# Tuning a nanobody against a NifU family protein

The target is the SUF system NifU family Fe-S cluster assembly protein from an Erysipelotrichia bacterium.

Target sequence: MHTIKDNPILKREIMMDHYESPRNFQLSNDSFYRQIHVYSQSCQDDIHLQILINKDIIEDVRFEGKACVIATAATSIMTELIKGCSIKQANEIIENYFAMINQKEYDENLLKEAVALETIGKQANRISCATLSWNGLKELLNENEKKQSESNKN

Starting nanobody, numbered sequentially along the chain: QVQLQESGGGLVQPGGSLRLSCTASESILNIIVMGWYRQISGKERELVARIFGKSGNTDYSDSVKGRFTITRDNTKNTVYLQMNSLKRGDTAVYYCNALAERNYDLLDIWGQGTQVTVSS

This is the structural model for those sequences.
């Protein structure tokens, strides 16, 4: 069985594929997308991230920007992994991704191609690149939840 | 290049029904959302109904809820708008719109529009 976790060559191939051919690498002009700008001064990564949520389902995830290999690949993989998820499923995936980066137990079946970034968690100077867009996604999902809570209270 | 082919518009009396259809020219598209907008004379184009690719969820403007129904035929990249209980205020040009991916390109595609006229 050739899992990503056990195959360093496959990990590198996945990362380079997502860097050279990033998925969902174009922002939408549709006004129903929510957008956040995330920036890392240390890596000079500059990413704009968008989500399209209808009801409880993340219908699309997109990004543009200029970033290093790790940040670009991590974002490209994230957009593919989160597309089509409920917000609850997305939060579970996010928790497992941060568990993986922090060298804790995680579910590799949930993370799929994101497992290619497992070894980056062992490199303290690269963790910010691997988590930049994932933190942006957490913020977008958190803002969505706050707005819904505030609307319900008023 | 992807095109949207619209059909089903026309003249109808108040209380009548029409069914619009819209087909994308290519059968291999990752459709994000597809639906209908309308432009009432002298007003801005407004959302009527849309259906999402991943969830199949639908979204309707308040002015058409309960009267209009959007459905999708995934095998043909086609959406239908069943318009019941039509009112004079529904008179407009109806445009099909699709937000879709082809390869790595995001496409925002509009049809040419079809006239719906509700008049006695």

None of these binders has been made or tested, and every structure and binding effect described here is a computed prediction.

## Round 1: F52V

Introducing F52V into the binder sharply decreases its predicted affinity for the target. In the starting design, this CDR2 phenylalanine rests against the target's L52, N54 and E59. With valine, no reliable bound structure emerges. Valine is also hydrophobic, but it is short and branches next to the backbone, so it probably cannot reach across the same surface. The starting sequence remains the working design.

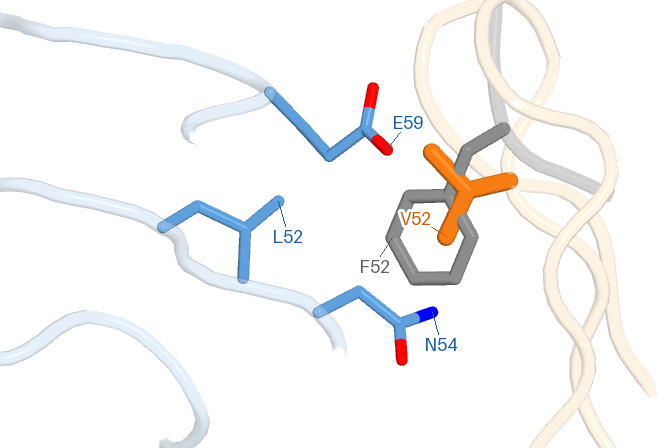
F52V beside target L52, N54 and E59, with the old side chain in gray, the new one in orange and the target's residues in blue. Dashes in these pictures mark polar contacts in a single prediction; the text counts only contacts that most of the models share.

## Round 2: D59E and D105N

Together, D59E and D105N are predicted to outperform the working design. Binder position 59, in CDR2, only grazes the target's N54, both before and after the acidic side chain is lengthened. Position 105, in CDR3, loses its negative charge and keeps a marginal contact with the target's Q26. These contacts don't explain the gain, and neither mutation can be credited alone. Both are carried forward.

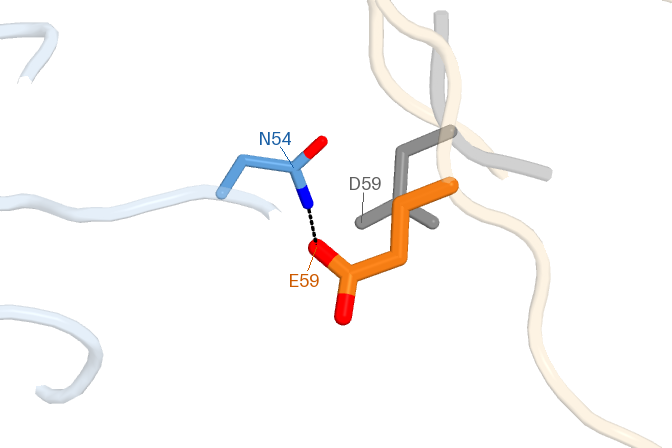
The binder's D59E mutation and target N54.

## Round 3: S55H

The S55H variant is a weaker predicted binder than the working design. S55, in CDR2, lies against the target's I57 and hydrogen-bonds to the target's E59, with a backbone bond as part of that grip. Histidine keeps only the I57 contact. The neighboring binder residue, K54, also loses its backbone hydrogen bond and packing with target E59. The bulkier ring seems to unsettle this stretch of the loop, so serine stays.

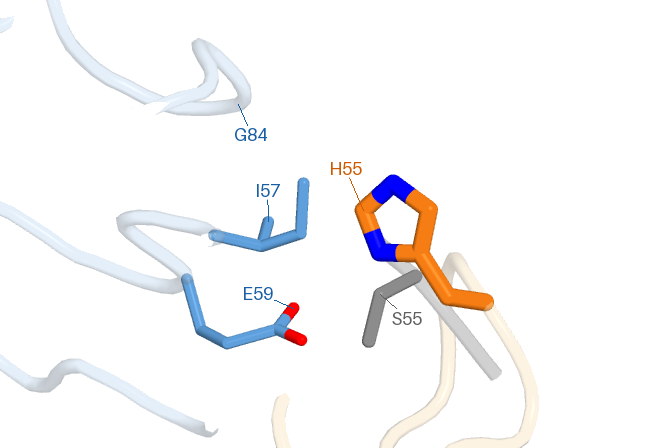
S55H with target I57, E59 and G84.

## Round 4: R50N

Introducing R50N greatly lowers predicted affinity, and the complex can no longer be modelled with confidence. The binder's R50, in CDR2, packs against the target's F32. Arginine offers a long stalk and a flat, positively charged tip, both good partners for an aromatic ring. Asparagine is much shorter and neutral, and likely falls short of that ring. The working design keeps R50.

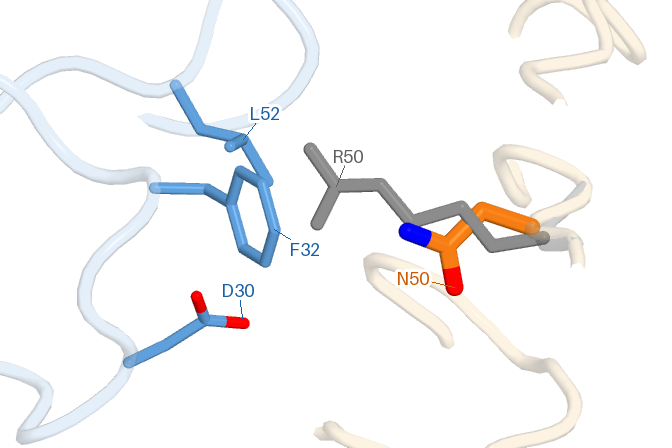
R50N, laid onto the earlier design's pose, with target D30, F32 and L52.

## Round 5: G53S and L106S

The combination of G53S and L106S falls far below the working design in predicted binding. The binder's G53, in CDR2, just brushes target E59. L106, in CDR3, nestles against the target's Q26, S28 and R62 and forms a backbone hydrogen bond to Q26.

The variant has no convincing bound pose. Shrinking the leucine could remove useful packing, and replacing the glycine could strain CDR2, but the two effects can't be separated here. Both mutations are dropped.

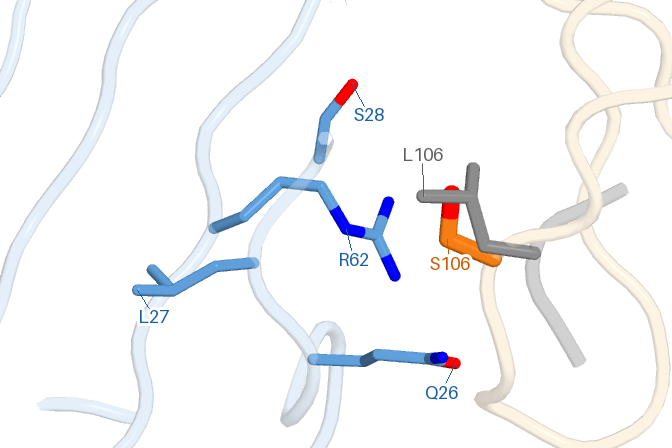
L106S with target Q26, L27, S28 and R62.

## Round 6: Y104R

The Y104R variant is predicted to bind more strongly than the working design. The tyrosine, in CDR3, has no consistent contact with the target at this stage. Arginine lies along the target's R23 and hydrogen-bonds to the backbone of target S21.

Bringing two positive charges together sounds costly, but arginines can pack against one another, and the new contacts appear to outweigh the repulsion. Y104R joins the working design.

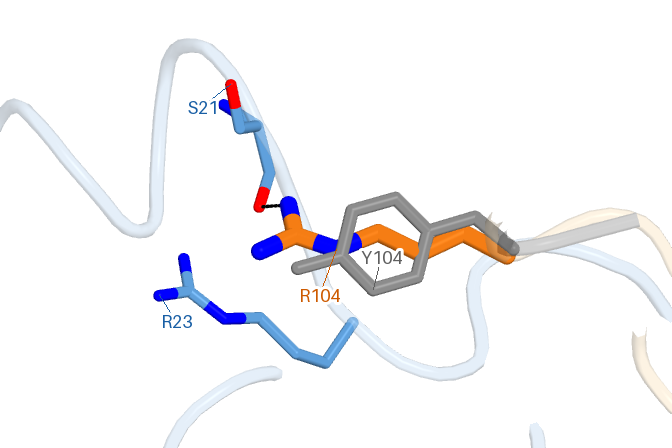
Y104R with target S21 and R23.

## Round 7: S55P and L106M

Introducing S55P and L106M together causes a large drop in predicted affinity. Proline has neither serine's hydroxyl nor a backbone NH, and position 55 loses its hold on the target's I57 and E59. The binder's K54 also lets go of target E59 and G84.

Methionine at 106 preserves the backbone bond to target Q26 and the packing on S28 and R62, but no longer packs on Q26. New contacts, from binder N57 to target N54 and from binder L99 to target D30, apparently don't compensate. Neither mutation is kept.

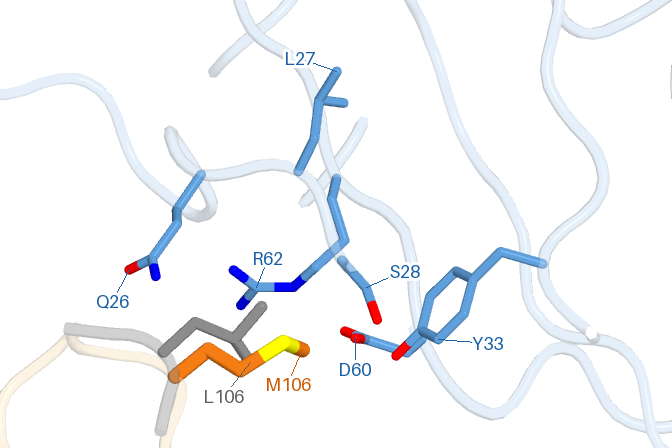
L106M with target Q26, L27, S28, Y33, D60 and R62.

## Round 8: I32E and F52R

Paired, I32E and F52R are predicted to underperform the working design by a wide margin, with no dependable pose for the complex. The binder's I32, in CDR1, sits against the target's D60, so a glutamate there would put two negative charges side by side. F52R swaps the ring covering target L52, N54 and E59 for a flexible, charged chain, which may suit the leucine poorly. Either change could be responsible, and both are discarded.

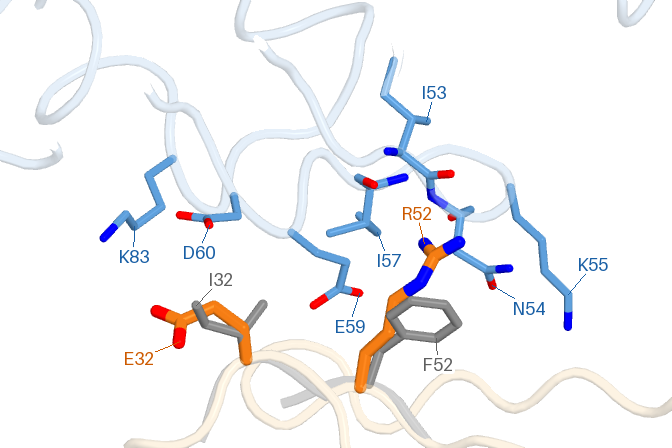
F52R and I32E, laid onto the earlier design's pose, with target I53, N54, K55, I57, E59, D60 and K83.

## Round 9: G53H

The G53H variant is expected to bind more weakly than the working design. The glycine has only a faint contact with target E59, and histidine makes no lasting contact at all. More telling is the binder's adjacent K54, which loses its backbone hydrogen bond to target E59 and its packing on E59 and G84. Glycine probably matters here for the loop shape it allows, and it stays.

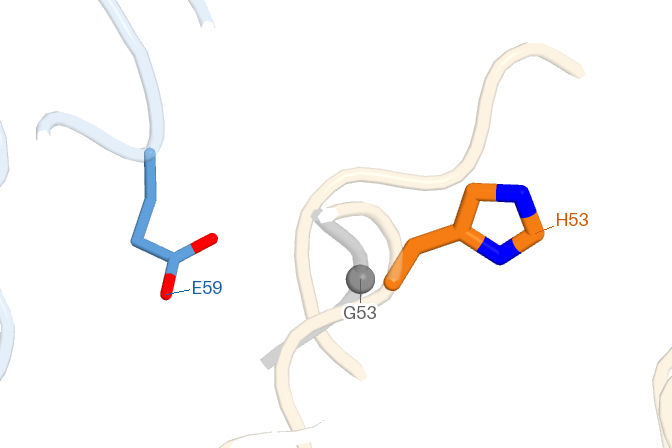
G53H and target E59.

## Round 10: S55A

Introducing S55A decreases the binder's predicted affinity. Alanine is serine without the hydroxyl, so crowding is an unlikely cause. Position 55 nevertheless loses its hydrogen bonding to target E59 and now only skims I57 and E59. Over in CDR3, R104 loses its bond to the target's S21 backbone. Small size alone seems insufficient at 55, which points to a role for the hydroxyl. The working design is unchanged.

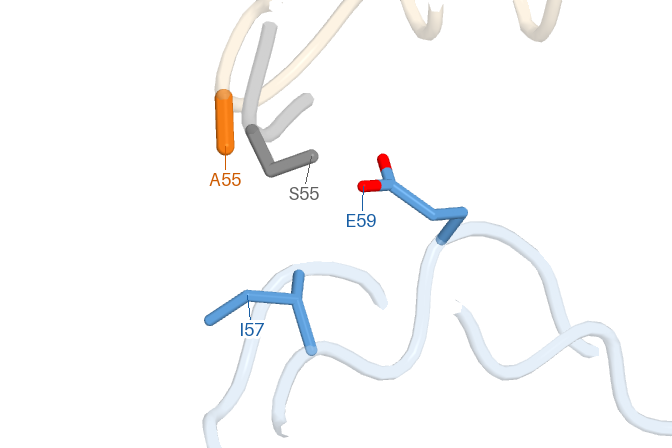
S55A with target I57 and E59.

## Round 11: S55P

On its own, S55P trails the working design in predicted binding. Proline retains only a glancing contact with target E59, giving up the hydrogen bonds and the packing on I57. Once again, the binder's K54 comes away from target E59 and G84.

The decline is smaller than in round 7, which suggests that L106M adds a cost of its own, at least alongside the proline. S55 is retained.

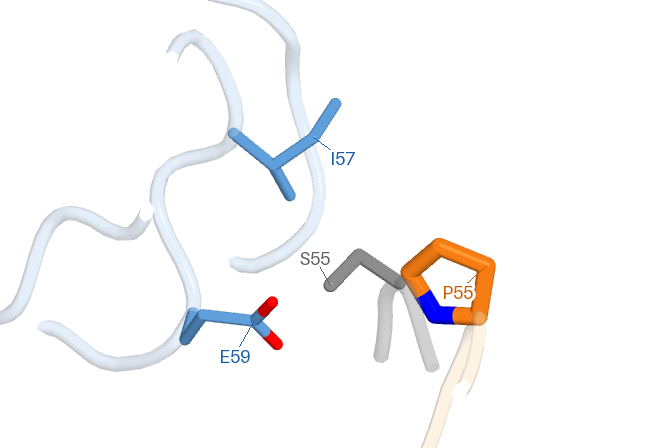
S55P with target I57 and E59.

## Round 12: N105S

The N105S variant is about level with the working design in predicted binding. Asparagine and serine both make only slight contact with the target's Q26. This CDR3 position appears to sit at the edge of the interface, where one small, neutral polar residue serves about as well as the other. With no clear gain, N105 stays.

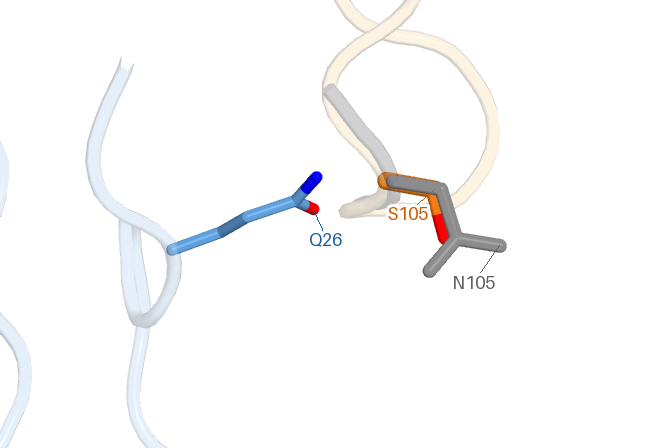
N105S and target Q26.

## Round 13: E101Y and N105T

Introducing E101Y and N105T reduces predicted affinity steeply and leaves no trustworthy model of the complex. The binder's E101, in CDR3, forms salt bridges with the target's R62 and K83, despite lying near the negatively charged D60. Tyrosine cannot supply that charge pairing.

N105 hardly meets target Q26 and tolerates serine, so E101Y is the likelier cause, although neither mutation is tried alone. The working design takes neither.

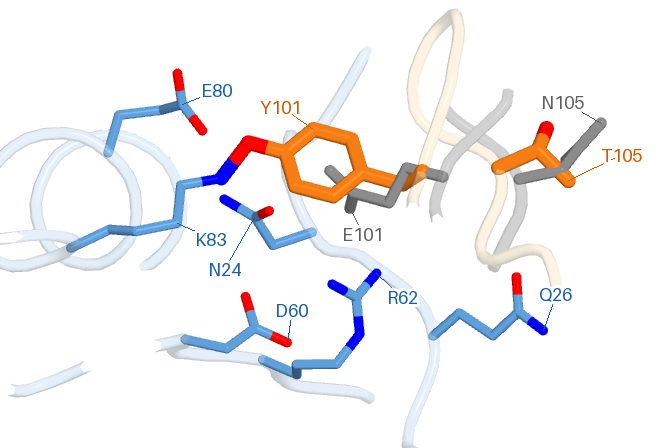
E101Y and N105T with target N24, Q26, D60, R62, E80 and K83.

## Round 14: I32E and R50Q

With I32E and R50Q, the binder is predicted to do far worse than the working design, and its placement on the target becomes uncertain. I32E again puts an acid where isoleucine packs on target D60. In the current working design, R50 both packs on target F32 and forms a salt bridge with target D30, which neutral glutamine cannot reproduce. The result echoes R50N, but the blame can't be divided between these two mutations. Both are set aside.

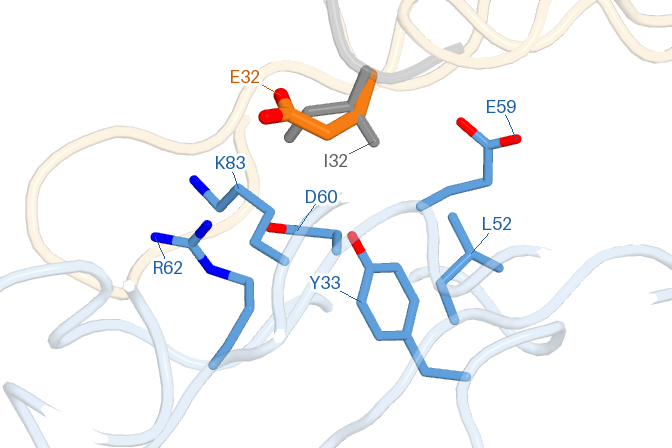
I32E, laid onto the earlier design's pose, with target Y33, L52, E59, D60, R62 and K83.

## Round 15: F52L

The F52L variant shows roughly the same predicted binding as the working design. Leucine still packs on the target's N54 and E59, though it no longer does so on the target's L52. The binder's R104 also loses its hydrogen bond to target S21, with little apparent cost.

Compared with valine in round 1, this suggests that position 52 needs enough reach, and that an aromatic ring is optional. Phenylalanine stays in the working design.

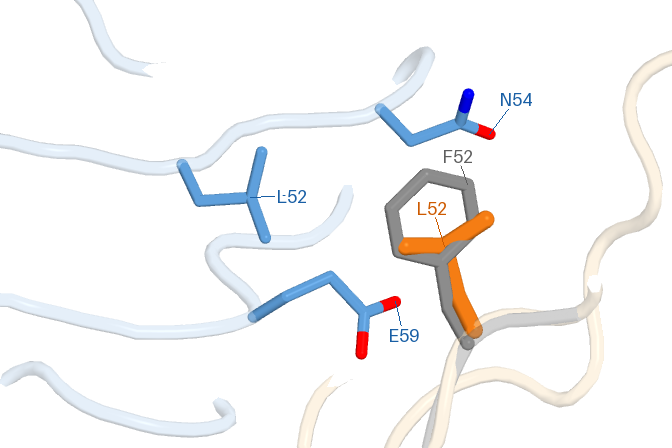
The binder's F52L mutation with target L52, N54 and E59.

## Round 16: F52Y

Introducing F52Y increases predicted affinity for the target. Tyrosine preserves the phenylalanine's packing on target L52, N54 and E59, and the binder's own E59 now packs against the target's F32. The added hydroxyl gains no identified hydrogen bond, so the benefit may come from a subtle change in how CDR2 sits. F52Y is carried forward.

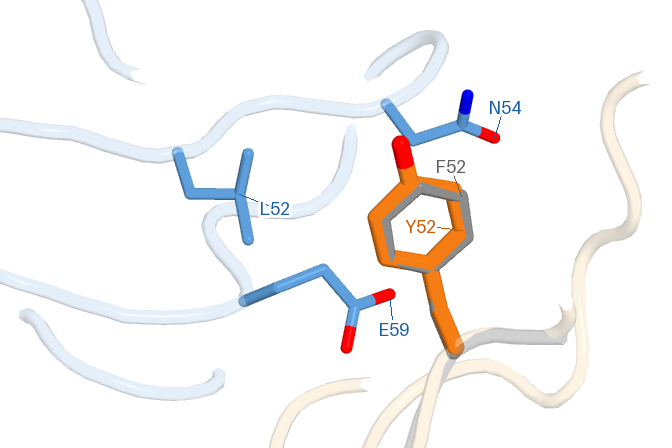
F52Y with target L52, N54 and E59.

## The final design

The best design overall combines F52Y, D59E, Y104R and D105N. It is predicted to bind far better than the starting nanobody, and its interface is modelled with confidence.

Final sequence: QVQLQESGGGLVQPGGSLRLSCTASESILNIIVMGWYRQISGKERELVARIYGKSGNTEYSDSVKGRFTITRDNTKNTVYLQMNSLKRGDTAVYYCNALAERNRNLLDIWGQGTQVTVSS

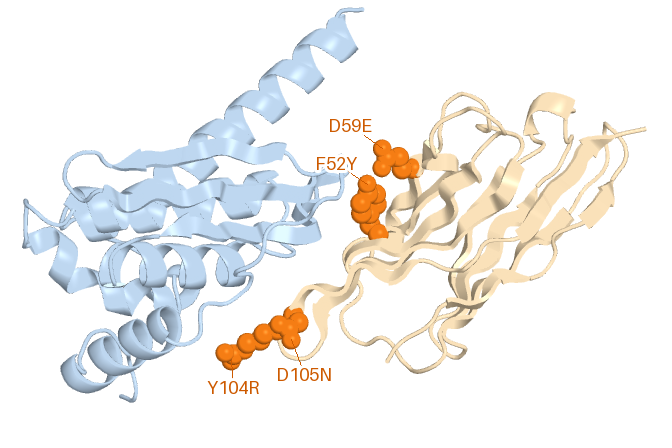
The whole final complex, with the target in pale blue, the binder in pale orange and the side chains that differ from the start as orange spheres.

## What this target wants from a binder

In CDR2, the predictions favor arginine at 50, pairing with target D30 and packing on F32. The binder's E59 and framework L47 also meet that ring. Position 52 does best with tyrosine spanning target L52, N54 and E59, while phenylalanine and leucine are workable. G53 and S55 appear to support the turn in which K54 and S55 hydrogen-bond to target E59.

In CDR3, the favored arrangement has glutamate at 101 facing target R62 and K83, arginine at 104 along R23, and leucine at 106 against Q26, S28 and R62. L99 rests on target Y33, though no mutation probes it. Position 105 accepts asparagine or serine.

The predictions argue against valine at 52, asparagine at 50, histidine at 53, and histidine, alanine or proline at 55. On evidence from paired mutations only, they also discourage an acid at CDR1 position 32 next to target D60, removing the charge at 101, and replacing the leucine at 106.